# Side-chain substitutions in a minibinder against a Calditrichota serine hydrolase

The binder covers a surface made of a short helical stretch and several surrounding loops, where aromatic and aliphatic side chains lie among polar and charged ones. This surface belongs to a serine hydrolase from a Calditrichota bacterium.

Target sequence, possibly one domain of the enzyme: MDSIVEYAGQNNSAALLVLHRGRIALEKYWEGHSAQSTTNAMSMAKTVLALLVGVAIEDGFIDSEADPVAKYIPEWAGDARADITIKDMLQMSSGLRVYADQNDPFSDLVQIYLGTDAAATALKVPQVQPPGGGFFYNNVNTQVLGVLLERATGQPFAEYLSHKIWQPIGAGDAAYWLDREGGMAKTFCCFFATARDWLRLGQMMLDRGRVGEQQVIPESWLQKMLTPTPFEPDYGLHVWLAYSEDGRRKKHRSEPFIARDMFYLDGADIQRVYVIPSYELVIVRVGNDVPGMWDDAFVPNTLIRGTVKERMKGKG

Starting binder, 68 residues with three helices: SEEIYKEYMKKLSDFLKIVMDKSDGSLPEKEYYKLGELYDKYLEEFKKLLPEEYEKIFNNGEKKLGII

In silico complex, binder last:
């Protein structure tokens, strides 16, 4: 416990929380933050959207992830984007232009982040490669899926999320940045929630989509989300995985992950929710820019090694 | 002209910095919306004032990211 608290504290953390076997084992906040503080999830919002896609399928608003996006966004029916599926978008293999230079005020990223019409901006991005040709991380994919969810359900994104996920997990108030007053949620980023509510989300995912007797996320959908893509073994459906030693995230750790069944939510400035079913752990780190490399293996592996020592000590 | 290009690049970059510096949510929501409106306004003005330069930027971005 002390080494992970020191590590997080040296790396601009706002909070570090550990849930073990359904109980909070660690809850630490740094200056200016408390249990009531919300933080910007950044790209952790993408995983929340992917969970909601599975809910929309279960509710019958979407037939399956194999559906073309154009079924719900008819603007795309008239060109090459007609062939892009919801699954292609979730796998980051849409083939849409990736124009994400944050220092370029004309980039697709800056326009969907700052502009007043994120839907129009996202929907106009051209396809530049066939879908399914590789892994190309793109914030535009998630914003398009946000539009798709609103059109398929007939509900604002945040209202559907609140009713179907956020309230059922027992979470408090959260917020999305909108593109304008009365506008659309920025579904690719900008979800503001407390660190305790990220623990609640992680616990629900660890429990195979259940909260008590309520099935919040279909178990079969979570299984699909946690299946490595053919193009990137470290990525599922809008979620990062620990299955492979050969994926692109190898460079972000000093050693292999001990728990290969781990998966995690990842946002800029090292927003993290690590979920480790085999060790019954959920770990939340939220905070600010990390001055060096954050080692994604350090906190999970240190906690696992401590858990193993306690088991061996008790046995013998 | 080059002077107009530099002026708008600075304006747009300054707005980006304000929003990125306050990505933690410290900027009041209505002020955030006003910055977005101003960003869109300056982007539209840039397109009107320097349409050929705008098209170069758009075409270069497309070529970087796709099969041409």
């Amino acid at each position: 416990m002390d080494s992970i608290v020191e590590y997080a504290g040296q790396n601009n953390s706002a909070a570090l929380l550990v849930l073990h076997r359904g109980r909070i084992a660690l809850e630490k906040y740094w200056e200016g933050h408390s249990a009531q503080s919300t933080t910007n999830a950044m790209s952790m919002a993408k995983t929340v959207l992917a969970l909601l896609v599975g809910v929309a399928i279960e509710d019958g608003f979407i037939d399956s992830e194999a559906d073309p996006v154009a079924k719900y966004i008819p603007e795309w029916a008239g060109d090459a984007r007609a062939d892009i599926t919801i699954k292609d978008m979730l796998q980051m293999s849409s083939g849409l232009r990736v124009y994400a230079d944050q220092n370029d005020p004309f980039s697709d990223l800056v326009q969907i982040y700052l502009g007043t019409d994120a839907a129009a901006t996202a929907l106009k991005v051209p396809q530049v490669q066939p879908p399914g040709g590789g892994f190309f991380y793109n914030n535009v994919n998630t914003q398009v899926l946000g539009v798709l969810l609103e059109r398929a359900t007939g509900q604002p994104f945040a209202e559907y999320l609140s009713h179907k996920i956020w309230q059922p997990i027992g979470a408090g108030d959260a917020a999305y940045w909108l593109d304008r007053e009365g506008g659309m949620a920025k579904t690719f980023c900008c979800f503001f929630a407390t660190a305790r509510d990220w623990l609640r989300l992680g616990q629900m995912m660890l429990d195979r989509g259940r909260v008590g007797e309520q099935q919040v996320i279909p178990e079969s959908w979570l299984q699909k989300m946690l299946t490595p893509t053919p193009f990137e073994p470290d990525y599922g459906l809008h979620v990062w995985l620990a299955y492979s030693e050969d994926g692109r995230r190898k460079k972000h750790r000093s050693e292999p992950f001990i728990a290969r069944d781990m998966f995690y939510l990842d946002g800029a400035d090292i927003q993290r929710v690590y979920v480790i079913p085999s060790y019954e752990l959920v770990i939340v780190r939220v905070g600010n820019d990390v001055p060096g490399m954050w080692d994604d293996a350090f906190v999970p592996n240190t906690l696992i090694r401590g858990t193993v020592k306690e088991r061996m000590k008790g046995k013998g | 002209s080059e002077e107009i290009y530099k002026e708008y690049m600075k304006k747009l970059s300054d707005f980006l910095k304000i929003v990125m510096d306050k990505s933690d949510g410290s900027l009041p929501e209505k002020e955030y919306y006003k910055l977005g409106e101003l960003y869109d306004k300056y982007l539209e003005e840039f397109k009107k004032l320097l349409p050929e330069e705008y098209e170069k930027i758009f075409n270069n971005g497309e070529k970087k990211l796709g099969i041409i």

All structures and effects on binding are computed, and none has been tested by experiment. Each mutant is made from and compared with the reference, the best design so far. Substitutions are always in the binder.

## G36Y/D40Y

In helix 2, G36 grazes target L114 and T116, while D40 lies against target G115 and hydrogen-bonds to T116. The pair is predicted to be very harmful and is dropped. The mutant cannot be placed reliably on the target. Two large rings may overcrowd a close approach, but their separate effects are unknown.

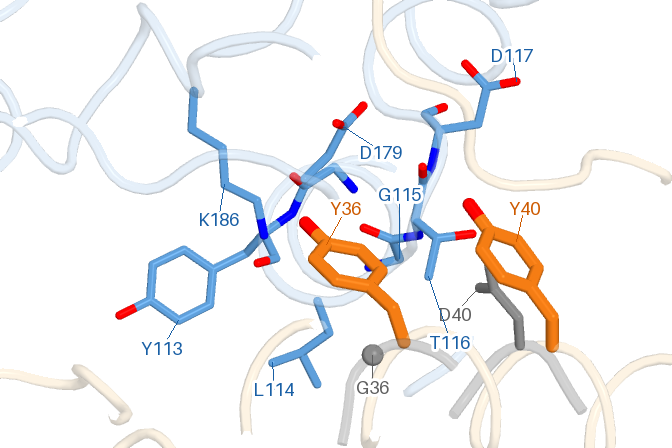
G36Y/D40Y overlaid on the reference pose near target L114, G115 and T116, with old side chains gray, new ones orange and target residues blue. Dashes in these pictures mark polar contacts in a single prediction; the text counts only contacts that most of the models share.

## V19I

V19, in helix 1, rests on target Y113 and L114. Computed binding is essentially unchanged, so valine stays. Isoleucine meets the same partners, suggesting that its extra carbon fits but adds little.

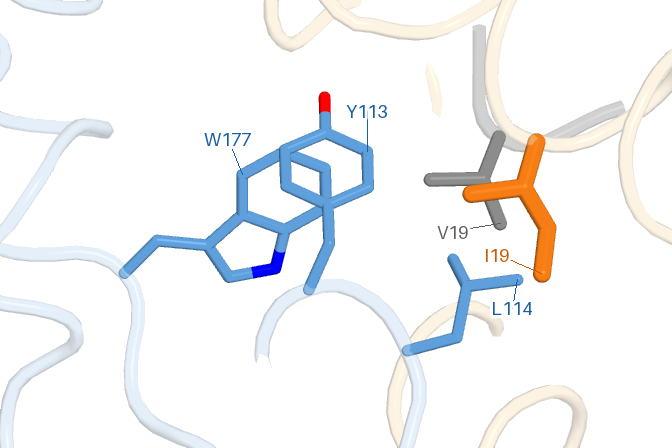
V19I beside target Y113, L114 and W177.

## L16W/Y32F

L16, in helix 1, touches target V110 and L114. Y32, in helix 2, lies against target W177 and K186, hydrogen-bonding to K186 and the Y113 backbone. Computed binding goes up sharply, and this mutant becomes the reference.

W16 contacts target V110 and Y113 and hydrogen-bonds to the Q102 backbone. F32 retains the tyrosine's packing without its hydrogen bonds, so those appear dispensable. This comparison cannot divide the credit.

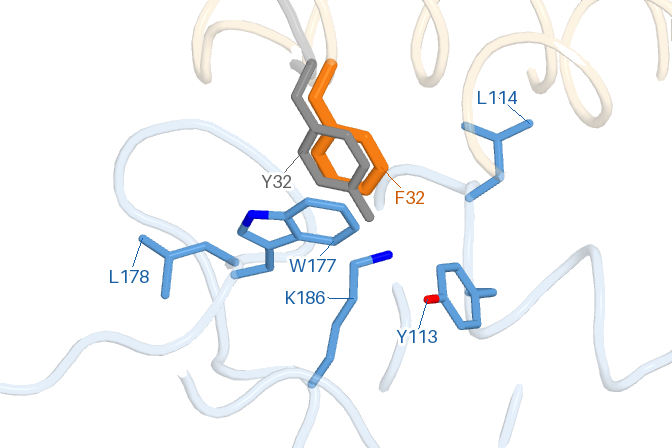
Y32F among target Y113, W177 and K186.

## Y39S

Y39, in helix 2, spans target V110, Q111, L114 and G115 and hydrogen-bonds to the P105 backbone. Serine is predicted to weaken binding greatly and is rejected. It makes no lasting contact and the binder shifts, as though the ring were needed to seat it.

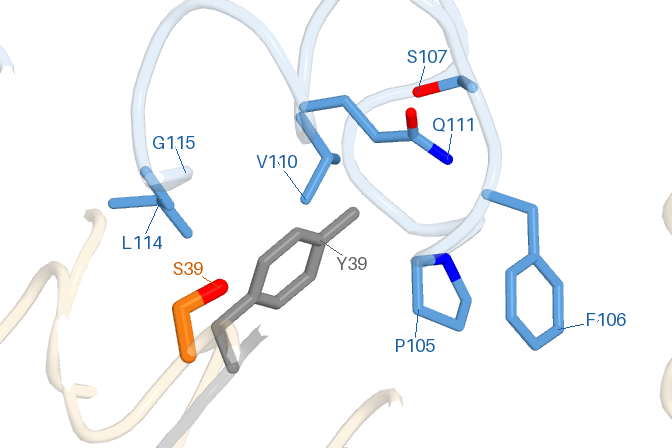
Y39S with target P105, V110, Q111 and L114.

## I4D/F46M

I4, in helix 1, has no persistent target partner, while F46, in helix 2, meets target F106. The mutant ranks lower and is set aside. D4 stays out of contact, M46 still reaches F106, and binder W16 loses its hydrogen bond. Poorer aromatic packing or a less stable helix 1 could be responsible.

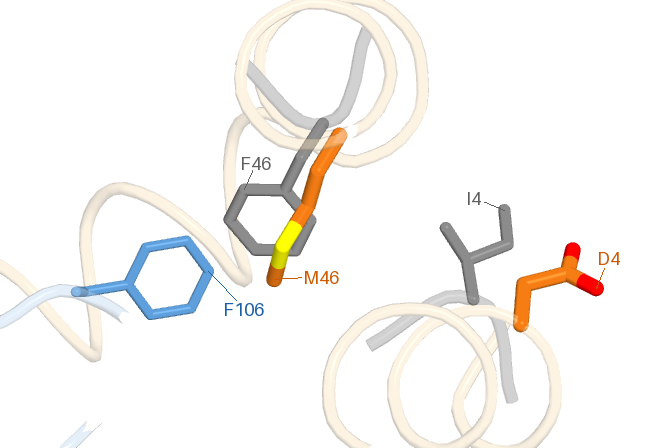
The I4D/F46M mutant with target F106.

## F32R

F32 sits against target W177 and K186. Arginine is predicted to be helpful and joins the reference. It keeps the W177 contact and hydrogen-bonds to the target L178 backbone. Its long stem and polar tip probably suit this mixed patch well enough to offset the nearby positive charge of K186.

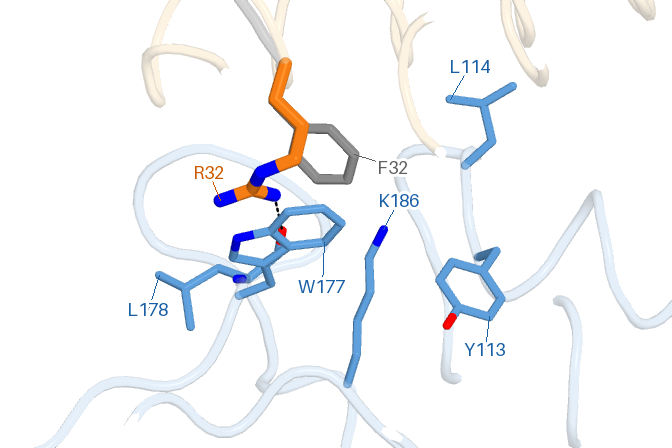
F32R near target W177, L178 and K186.

## L12D/F58W

L12, in helix 1, covers target P105 and F106. F58, in helix 3, touches target R97 and hydrogen-bonds to it through the binder backbone. Computed binding falls steeply, and neither substitution is kept.

D12 disengages, the binder shifts, and its M9 leaves P105 and F106. W58 preserves the R97 interactions and adds target P126. A charge facing a nonpolar patch is therefore the likelier cause, though it is not isolated.

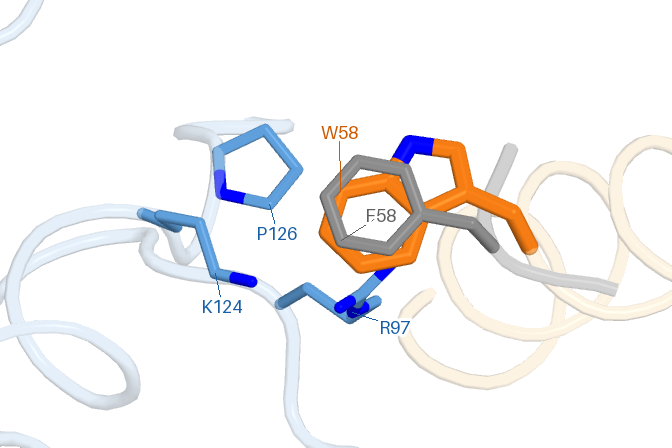
F58W with target R97, K124 and P126.

## L65F

L65, in the binder's terminal loop, contacts target F136. The phenylalanine mutant ranks far lower, so leucine remains. No dependable binding arrangement emerges, leaving no contacts to explain the loss.

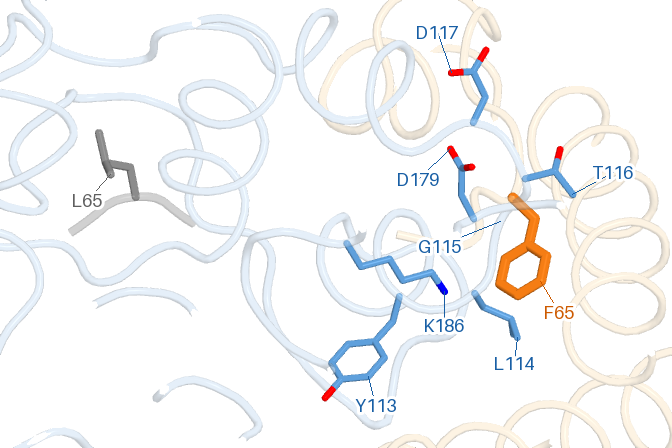
L65F overlaid on the reference pose, with target Y113, L114, T116 and K186.

## F15I

F15, in helix 1, only brushes target L114. Isoleucine is predicted to strengthen binding and is carried forward. Both I15 and binder W16 now settle against L114, although W16 gives up its hydrogen bond. The smaller, branched side chain may permit a closer nonpolar fit.

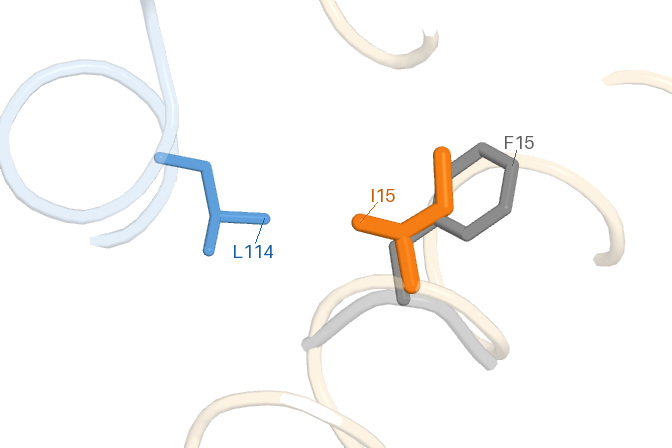
F15I next to target L114.

## M9S

M9, in helix 1, leans on target P105. Serine is predicted to be harmless but brings no gain, and the reference stands. S9 only skims P105 and F106, implying that methionine's contact contributes little.

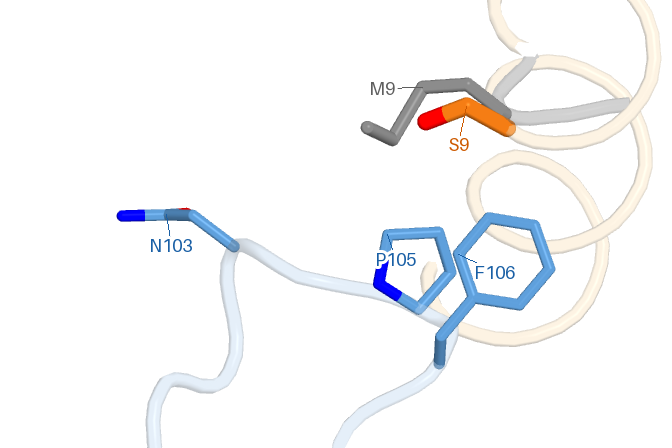
M9S near target N103, P105 and F106.

## F58L

In the current reference, F58 touches target K124 and retains its backbone hydrogen bond to R97. The mutant ranks about level and is not adopted. L58 scarcely reaches target R97 and Y99, but binder Y54 gains contacts with target F106 and Q111, and binder E62 with R97, perhaps in compensation.

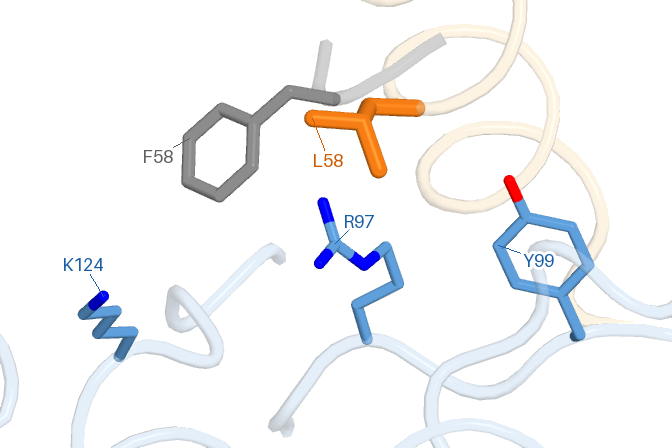
F58L among target R97, Y99 and K124.

## M20F/R32Q

M20, in helix 1, rests on target Y113, while R32 engages target W177 and the L178 backbone. Computed binding goes down, and both substitutions are discarded. F20 leaves Y113 and merely grazes target Q102. Q32 keeps W177 but lacks the hydrogen bond. Either loss could matter.

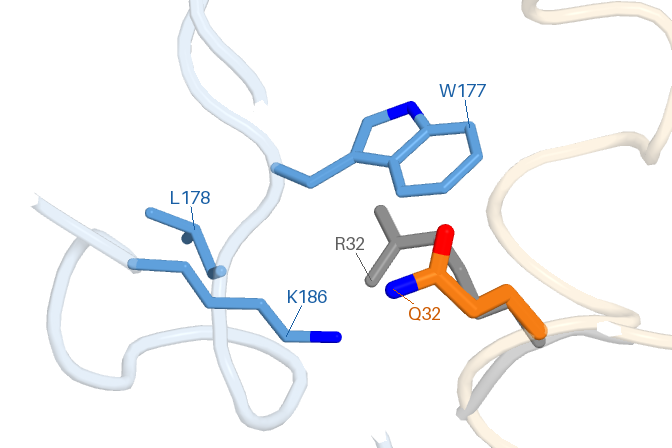
R32Q with target W177, L178 and K186.

## M9Y

M9, which contacts target P105, now becomes tyrosine. Predicted binding holds steady, and methionine is retained. Y9 reaches both P105 and F106. Together with the serine result, this suggests a position indifferent to size.

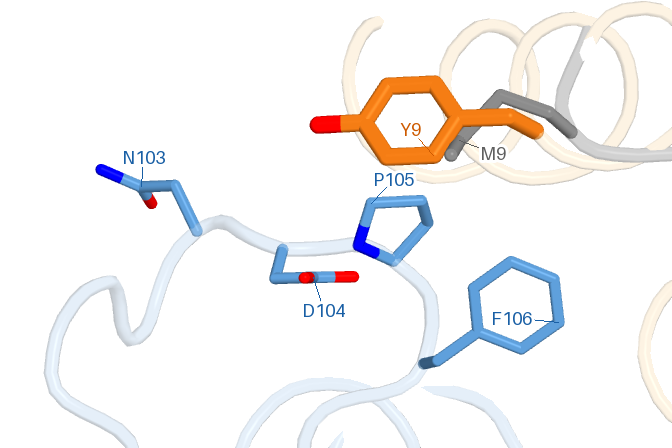
M9Y beside target P105 and F106.

## W16L/F58L

W16 lies across target Q102, V110, Y113 and L114, and F58 engages target R97 and K124. The mutant ranks higher and becomes the reference. L16 trades Q102 for target N103 and keeps its other partners. L58 meets target Y99, binder V19 regains Y113, and binder Y54 engages F106 and Q111.

Since F58L alone is neutral, the gain probably comes from leucine at 16, alone or in concert with L58. This also hints that Y32F drove the earlier L16W/Y32F gain, although the surrounding sequence has since changed.

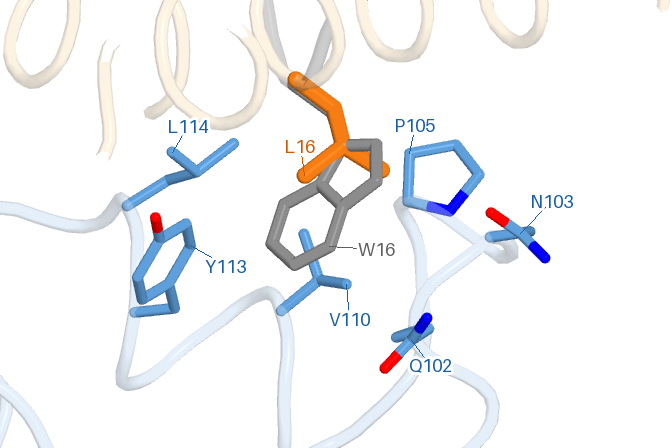
W16L among target N103, V110, Y113 and L114.

## F46Y/E62D

F46 contacts target F106, and the loop residue E62 lightly touches target V98. Computed binding hardly moves, so the reference is unchanged. Y46 keeps F106, while D62 meets target R97 and hydrogen-bonds to the V98 backbone. The new bond may only repay the cost of displacing water.

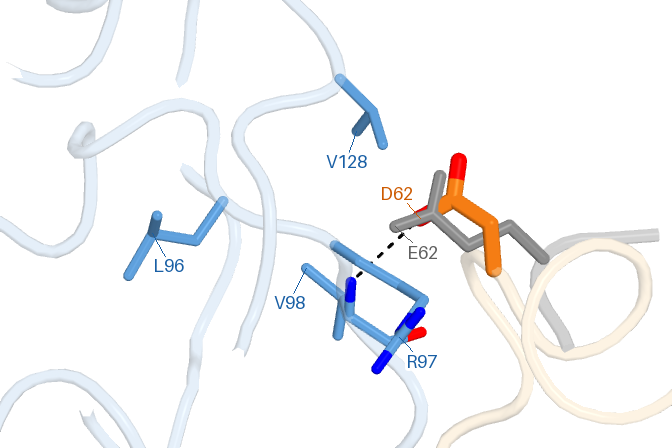
E62D near target R97 and V98.

## L12R/G61L

L12 sits on target P105 and F106, while G61, in helix 3, just reaches target Y99. The substitutions are predicted to weaken binding severely and are rejected.

R12 keeps both partners and hydrogen-bonds to the P105 backbone, and L61 contacts target R97 and Y99. However, binder L16, M20 and Y54 each lose an interaction. A partly buried charge at 12 or added bulk at 61 may disturb the wider fit.

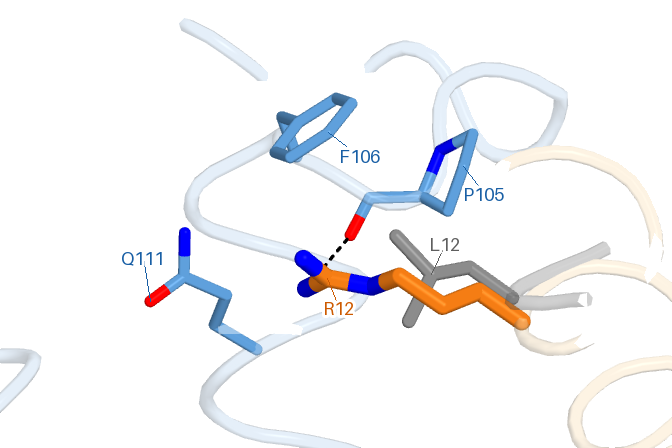
L12R with target P105, F106 and Q111.

## What the predictions favor

The best design overall is the reference produced by W16L/F58L. It differs from the start by F15I/Y32R/F58L, ranks far higher, and has a confidently modeled interface.

Final binder: SEEIYKEYMKKLSDILKIVMDKSDGSLPEKERYKLGELYDKYLEEFKKLLPEEYEKILNNGEKKLGII

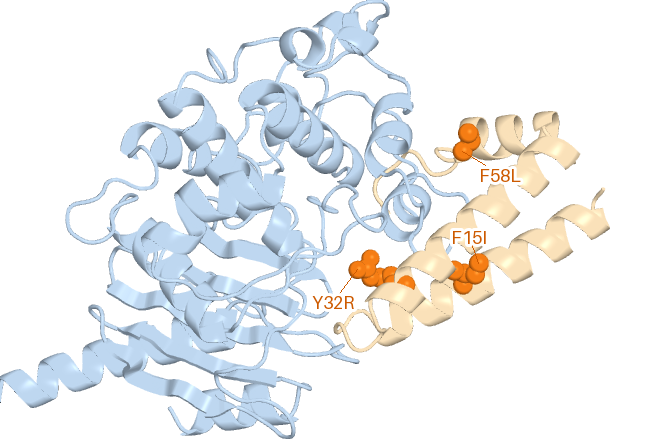
The final complex, with the target pale blue, the binder pale orange and side chains that differ from the start as orange spheres.

The predictions favor a nonpolar face on helix 1 against target P105, F106, V110, Y113 and L114: leucine at 12 and 16, isoleucine at 15, valine or isoleucine at 19, and methionine at 20. Fit appears to count for more than bulk.

On helix 2, they favor tyrosine at 39 for its broad packing and hydrogen bond, and arginine at 32 to bridge target W177 and the L178 backbone. Paired substitutions give less certain support for glycine at 36, aspartate at 40 and an aromatic ring at 46. Binder positions 9 and 58 tolerate the alternatives tried.

The clearest things to avoid are serine at 39 and phenylalanine at 65. Charge at 12 and bulk at 36, 40 or 61 are also suspect, though tested only in pairs. Extra contacts or hydrogen bonds do not by themselves raise predicted binding.